Designing a minibinder against a DUF427 domain-containing protein

The binder covers a patch of strands and loops on a DUF427 domain-containing protein from Phyllobacteriaceae, where hydrophobic side chains lie among small hydroxyl groups and many acidic residues. All structures and binding outcomes here are computational estimates, and none has been measured.

Target sequence: MQPLAANSARHPGALTITPFNGTVTVRFSDAIVASTERAKVLHEEGHDPVFYIPFEDIYFDLLEKTNTTRRSPSKGTASYWRVHAVGGSADDFMWAYETPDTPAKAIARHGAFDPDKARIDADPAEDKRHTPHIPE

Starting binder, 90 residues: QPLSPAEERRIIKAIFAARVDQKPEVVEFGKEHFGDNWPEFLSQYLTQAPESEIEFVVRIAQGGPTEQDRKQVFFLMRQFVRRMRRRAAQ

A model of the two together, with the target as the first chain:
């Protein structure tokens, strides 16, 4: 029996990961939690795009890994972190796929942040070449 | 009269230098990576950093940085050094 073609089970175009050209800064309250020029954007069918930030660009001193995990069929098992800062804390603030499944391998050791709890500022490196220079 | 953006940036750099660059961990980090030219590194950071990082730095410089603020500035400067070293290796 040939499980090959009939059992290539996942939708091939469901997930793409592309580099973001620019700077991403993540804050909780008045504290900076991440600052990076190497963010990636994960696009998944049926979901809003999500920034994933390399662990080396994350300020882990404010973060506490918790026992919460959640399974994603396309990405693997996510671990979760709580944030602590002056003025409060928030559960499930950051998540990461520490050993992602193959389609999400590019976001290994990258963290993503809950947009309802984090302030995420993305500053594209887009230049002004689209500004018209036609004679007026 | 409102200040121009260039004048605001110069004022921010002066506030940052007067408050943050006197902190031992910032000074030691700068000297370790840039030697006696570390004040020029600070000027480059303030010129090139994202606006959201500048807003943070100005806020803590104006209010007198706490120990937590110093650690966060140290983190931001470390990230900037890593970026500059990456670019130089290309």
């Amino acid at each position: 029996m040939q499980p090959l073609a009939a059992n290539s089970a996942r939708h091939p175009g469901a997930l793409t990961i592309t580099p973001f050209n620019g700077t991403v800064t993540v804050r909780f309250s008045d504290a900076i939690v991440a600052s990076t020029e190497r963010a990636k954007v994960l696009h998944e069918e049926g979901h809003d795009p999500v920034f994933y930030i390399p662990f080396e660009d994350i300020y882990f001193d404010l973060l506490e890994k918790t026992n919460t995990t959640r399974r994603s069929p396309s990405k693997g098992t996510a671990s979760y972190w709580r944030v602590h800062a002056v003025g409060g804390s928030a559960d499930d603030f950051m998540w990461a796929y520490e050993t992602p499944d193959t389609p999400a391998k590019a976001i290994a050791r990258h963290g993503a942040f809950d947009p309802d709890k984090a302030r995420i500022d993305a500053d594209p490196a887009e230049d002004k070449r689209h500004t018209p220079h036609i004679p007026e | 009269q409102p200040l121009s953006p260039a004048e605001e940036r110069r004022i921010i750099k002066a506030i940052f230098a007067a408050r943050v660059d006197q902190k031992p961990e910032v000074v030691e980090f700068g000297k370790e990576h840039f030697g006696d030219n570390w004040p020029e590194f600070l000027s480059q950071y303030l010129t090139q950093a994202p606006e959201s990082e500048i807003e943070f730095v100005v806020r803590i410089a104006q209010g007198g940085p706490t120990e937590q603020d110093r650690k966060q500035v140290f983190f931001l400067m470390r990230q900037f050094v890593r970026r500059m070293r990456r670019r130089a290796a290309q």

The binder's helix 4 lies against target Thr25, Arg27, Asp30, Ile32 and Ser35. Helix 5 shares Ile32 and Ser35 and reaches the target loop from Glu56 to Tyr59. Each round makes swaps in the parent, the best design so far.

1. R59F, Q68N, K71V and Q72Y come together. Binder Arg59 hydrogen-bonds to target Asp30, Gln68 and Lys71 graze target Tyr59, and Gln72 rests on target Ala31 and Tyr59 while hydrogen-bonding to Ile32's backbone. These swaps sharply decrease predicted affinity, and the parent stays. No reliable pose emerges; lost hydrogen bonds may contribute, but no swap is isolated.

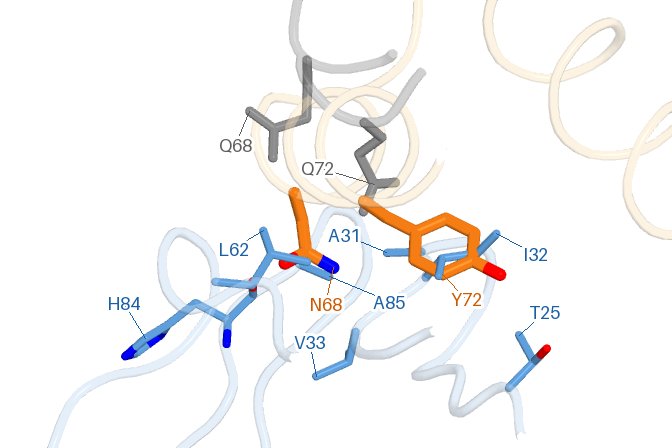
Q72Y and Q68N overlaid on the parent's pose, with old side chains gray, new ones orange, and target residues, including Ala31, Ile32 and Leu62, blue. Only one of the repeated predictions is pictured each time, with dashes for its possible hydrogen bonds; the discussion ignores those that don't recur across predictions.

2. Q72M and R86Q alter helix 5, where Gln72 holds the backbone of target Ile32 and Arg86 lies against like-charged target Arg38. The variant's computed binding is judged far worse, so it is dropped. Its placement is uncertain. Methionine cannot replace glutamine's hydrogen bond, which may outweigh any relief of repulsion.

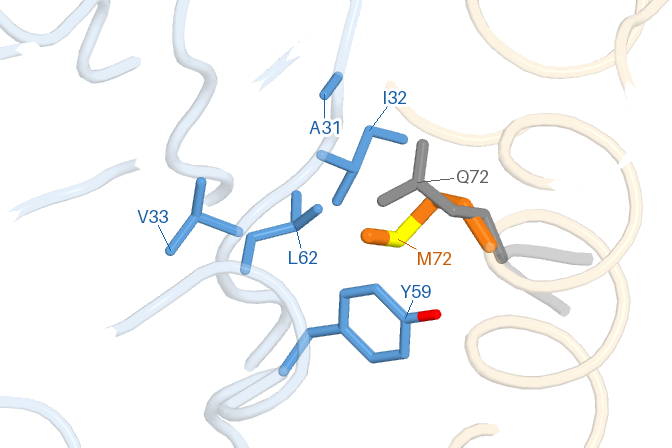
Q72M overlaid on the parent's pose, near target Ala31, Ile32 and Tyr59.

3. E53A trims a helix 4 glutamate that hydrogen-bonds to target Ser35. It renders the binder much less potent in predicted binding and is discarded. The model cannot place it confidently, suggesting that this polar contact helps anchor the helix.

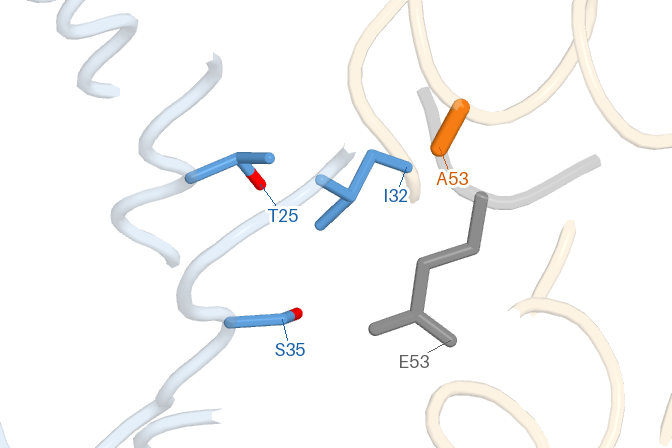
E53A beside target Thr25, Ile32 and Ser35.

4. E55D shortens the helix 4 side chain that forms a salt bridge with target Arg27. The model says interface strength is about unchanged, and the parent stays. Asp55 only brushes Arg27, and binder Gln72 loses its packing against target Ala31, so the bridge appears dispensable.

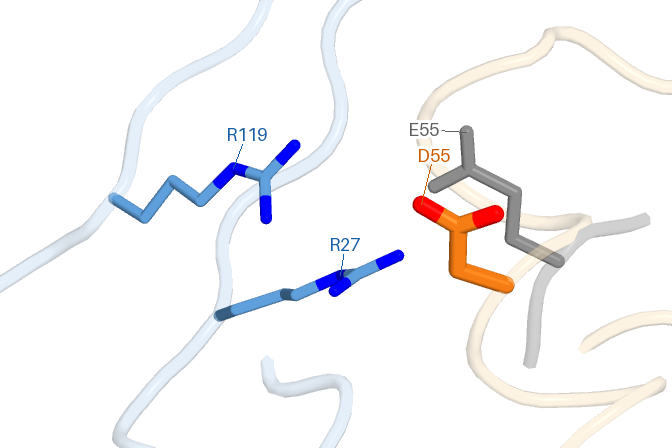
E55D beside target Arg27 and Arg119.

5. P39R replaces a helix 3 proline with no lasting target contact. With this swap introduced, predicted affinity rises, and the variant becomes the parent. Arg39 makes no lasting contact either, so contacts do not explain the gain; removing proline may steady the helix.

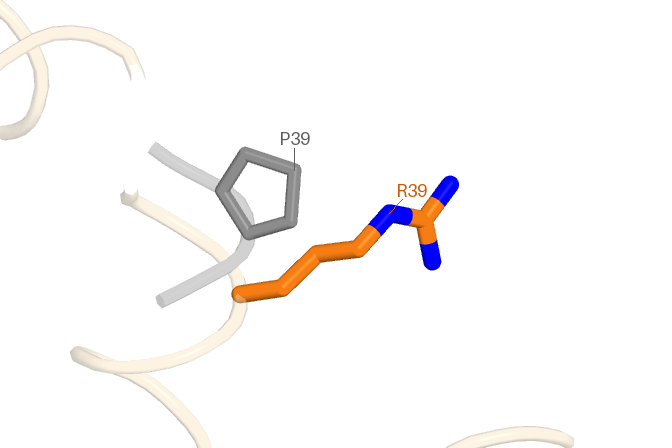
P39R, with no target residue near enough to draw.

6. F56H changes the helix 4 ring resting on target Ile32. Following this swap, the binder is expected to bind far less tightly, and the parent stays. No dependable pose is found. In this particular parent, the smaller, more polar ring may pack too weakly.

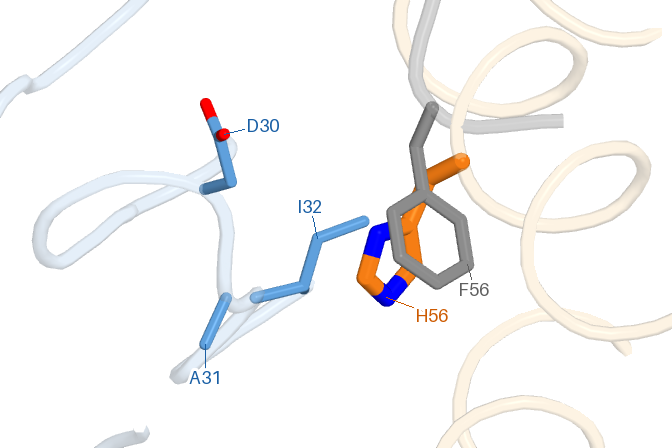
F56H overlaid on the parent's pose, near target Asp30, Ala31 and Ile32.

7. Q44S shortens a helix 3 residue without a regular target partner. The swap hardly alters predicted affinity and is not kept. Serine also finds no partner, which probably explains the indifference.

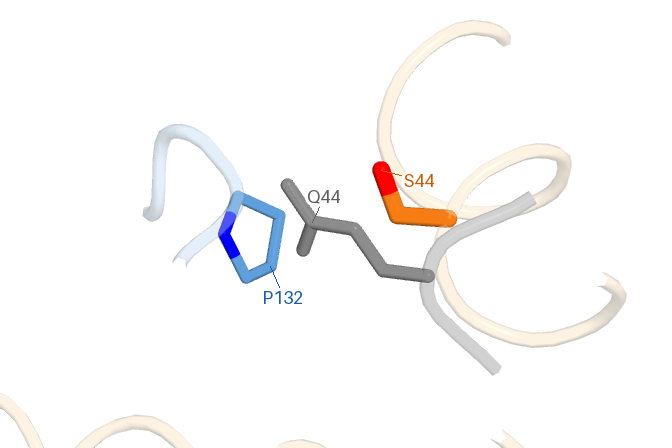
Q44S near target Pro132, with the parent overlaid on the variant's pose.

8. Q79Y replaces a helix 5 glutamine that hydrogen-bonds to target Asp57 and the backbone of Ser35. Modelled binding is judged far worse than the parent's, and the swap is dropped. The variant has no trustworthy pose; tyrosine may be too bulky here.

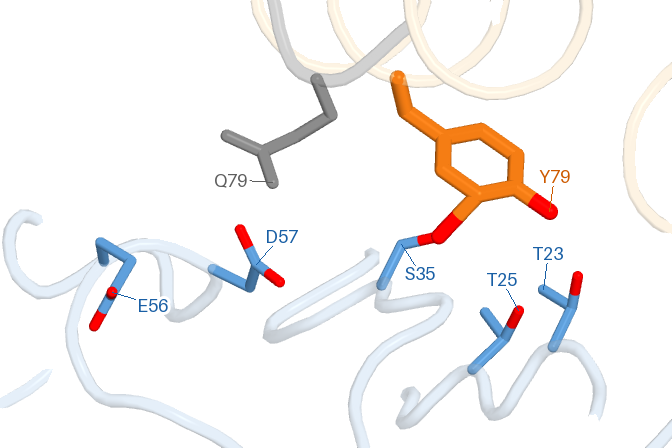
Q79Y beside target Ser35, Glu56 and Asp57.

9. S52K is paired with Q79L. Ser52, in helix 4, hydrogen-bonds to target Thr25 and touches Asp121, while binder Gln79 links target Ser35 and Asp57. The pair renders the binder more potent in predicted binding, giving a new parent. Lys52 and Leu79 lie against the same partners without those hydrogen bonds. Binder Glu53 gains packing on Ser35, while Glu55 loses a salt bridge to target Arg119 and Phe75 loses contact with target Ala34. Packing apparently can replace hydrogen bonding here, though neither swap earns separate credit.

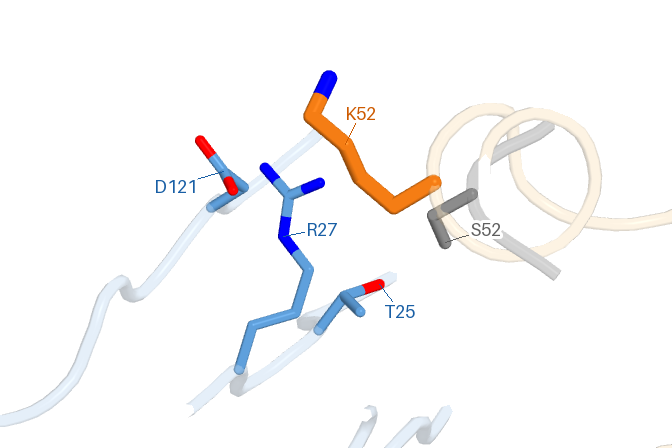
S52K beside target Thr25, Arg27 and Asp121.

10. F56I puts a branched side chain in place of the ring on target Ile32. The model says this weakens the interface, so the parent stays. Ile56 still meets Ile32, and binder Glu53 now does too. The contacts leave the loss unexplained, though a flat ring may fit better.

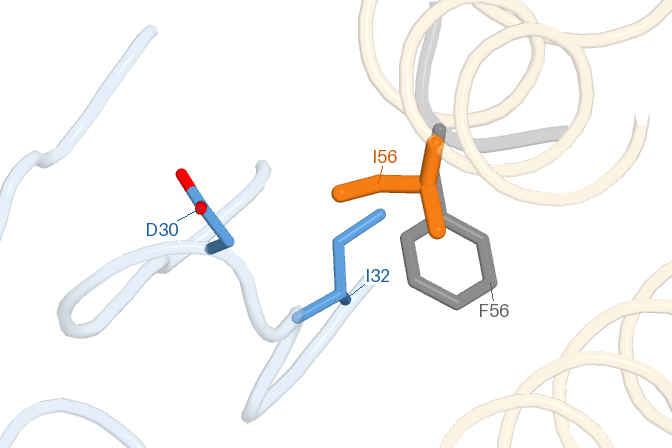
F56I beside target Asp30 and Ile32.

11. F34D, Q44E, K52L and Q72K come together. Binder Phe34 and Gln44 lack steady partners, Lys52 lies on target Thr25 and Asp121, and Gln72 meets target Ala31, Ile32 and Tyr59. With these introduced, predicted affinity falls steeply, and all are dropped. The pose is unresolved. Losing Gln72's hydrogen bond or disturbing helix 2 with Asp34 could be responsible.

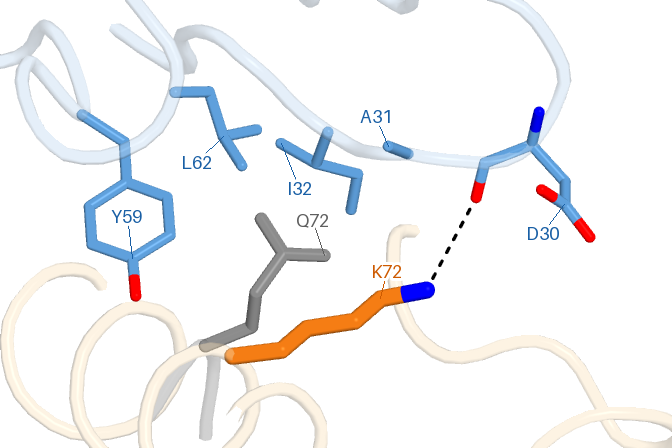
Q72K beside target Ala31, Ile32 and Tyr59.

12. Q1S, E25D, G30I and F56H change the binder's first residue, two helix 2 positions and the ring on target Ile32; only the ring has steady target contact. Following these swaps, the binder is expected to bind more tightly and becomes the parent. His56 rests on Ile32, and the other three still lack partners. Binder Lys52 gains a salt bridge to target Asp123, while Arg59 loses packing on target Asp30. F56H alone fared badly in round 6, so its effect seems to depend on the accompanying swaps or those from round 9.

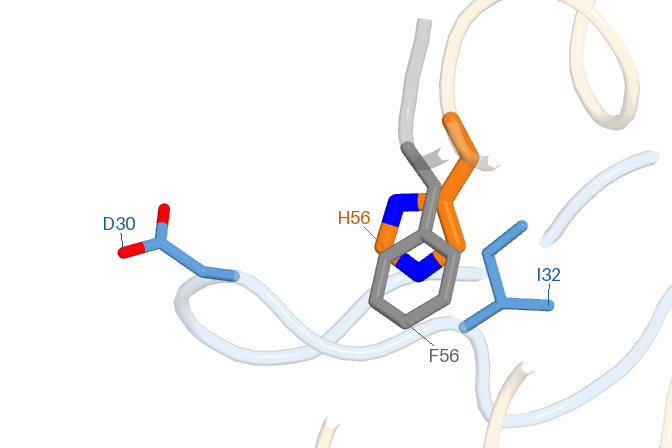
F56H beside target Asp30 and Ile32.

13. Q48E adds negative charge at a helix 3 position that grazes target Glu37. The swap leaves predicted affinity about the same and is not kept. Glu48 loses that faint contact, which probably contributes little.

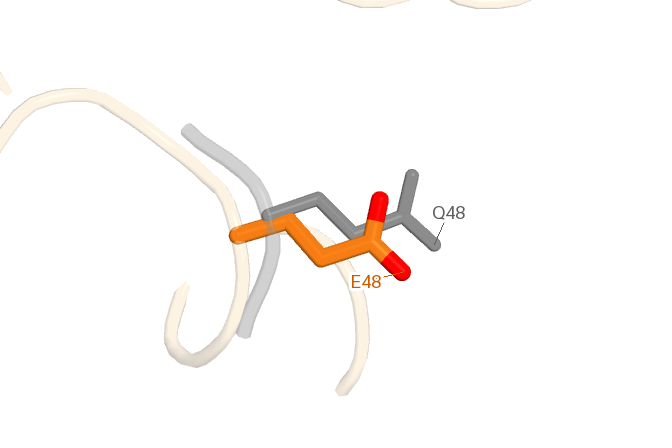
Q48E, with no target residue near enough to draw.

14. Q22E makes a binder loop residue acidic, at a position without persistent target contact. Computed binding is judged better, and the variant becomes the parent. Glu22 gains no persistent contact, so the interface offers no direct explanation.

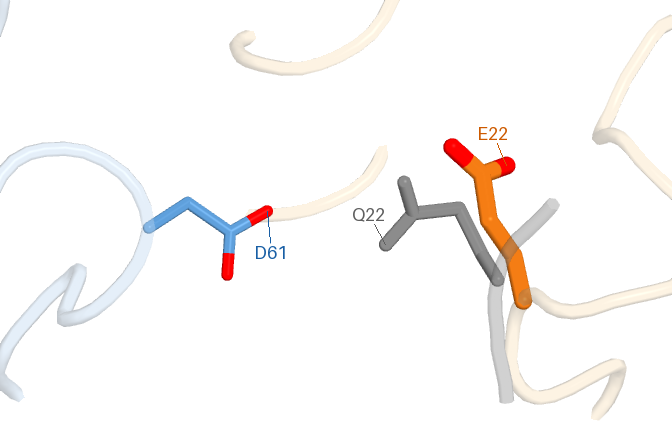
Q22E with target Asp61.

15. E55S, Q72E, R86K and R87L come together. Binder Glu55 now has no steady partner, Gln72 holds target Ile32's backbone, and Arg86 and Arg87 form salt bridges with target Glu56 and Glu37, respectively. The set renders predicted binding far weaker and is discarded. No clear pose results. Glutamate lacks glutamine's hydrogen-bond donor, and leucine cannot form a salt bridge; either could matter.

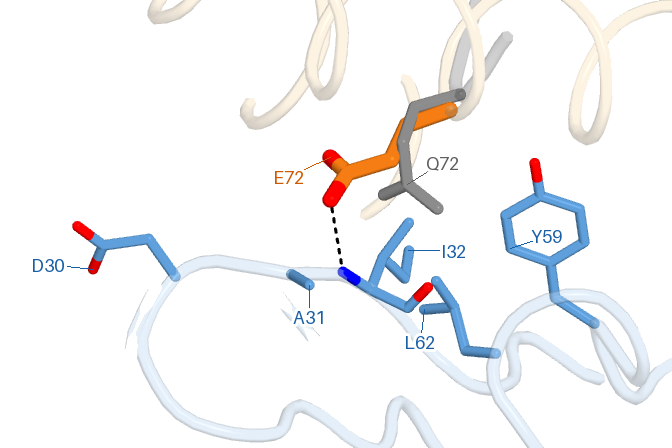
Q72E beside target Ala31, Ile32 and Tyr59.

16. E53Y, H56Y and R59Y alter helix 4, and R83N alters helix 5. Binder Glu53 and Arg83 hydrogen-bond to target Ser35, His56 covers target Ile32, and Arg59 brushes target Asp30. The model says these swaps greatly weaken the interface, and the parent stays. With no reliable pose, crowding by tyrosines and lost bonds to Ser35 are only plausible causes.

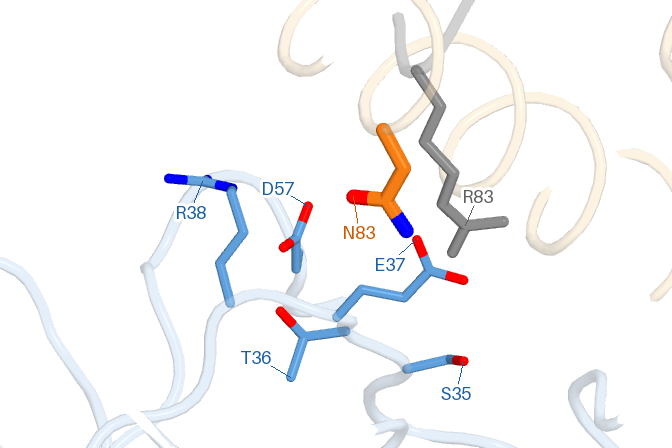
R83N beside target Ser35, Glu37 and Asp57.

17. S43Y, K52A, K71Q and R82K come together. Binder Ser43 has no steady partner, Lys52 contacts target Thr25, Asp121 and Asp123, Lys71 grazes target Tyr59, and Arg82 hydrogen-bonds to target Glu56's backbone. With these introduced, predicted affinity falls, and the parent stays. Tyr43, Gln71 and Lys82 behave like their predecessors, and binder Arg83 gains a hydrogen bond to target Ser35. Ala52 still touches Thr25 and bonds through its backbone to target Arg27, but loses both aspartates, which may explain the decline.

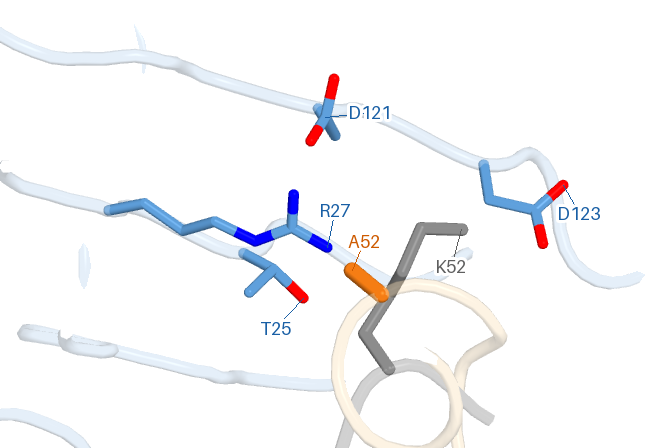
K52A beside target Thr25, Arg27, Asp121 and Asp123.

The best design is the parent from round 14, predicted to bind far better than the start. It carries Q1S, Q22E, E25D, G30I, P39R, S52K, F56H and Q79L.

Final sequence: SPLSPAEERRIIKAIFAARVDEKPDVVEFIKEHFGDNWREFLSQYLTQAPEKEIEHVVRIAQGGPTEQDRKQVFFLMRLFVRRMRRRAAQ

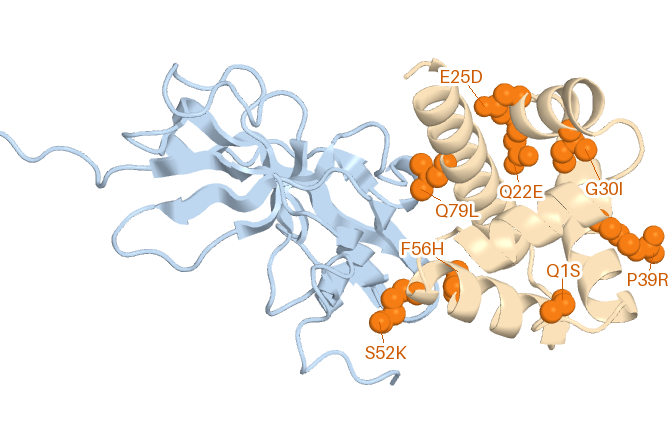
The final complex, with the target pale blue, the binder pale orange, and side chains that differ from the start as orange spheres.

Against this target, the predictions favor an interface carried by helices 4 and 5. On helix 4, they favor lysine at 52 reaching target Asp121 and Asp123, glutamate at 53 bonding to target Ser35, and a flat ring at 56 over target Ile32, with histidine suitable only in some backgrounds. On helix 5, they favor glutamine at 72 for Ile32's backbone and a medium-sized side chain such as leucine at 79. Binder Pro50, Phe75 and Leu76 add hydrophobic packing, though none is varied, while Arg82, Arg83, Arg86 and Arg87 meet target backbone and acidic groups. Away from the contacts, Arg39 and Glu22 each improve predicted binding.

The predictions disfavor alanine at 53, isoleucine at 56 and tyrosine at 79. They also argue against replacing Gln72: every variant that does so fares far worse, although each carries other swaps too.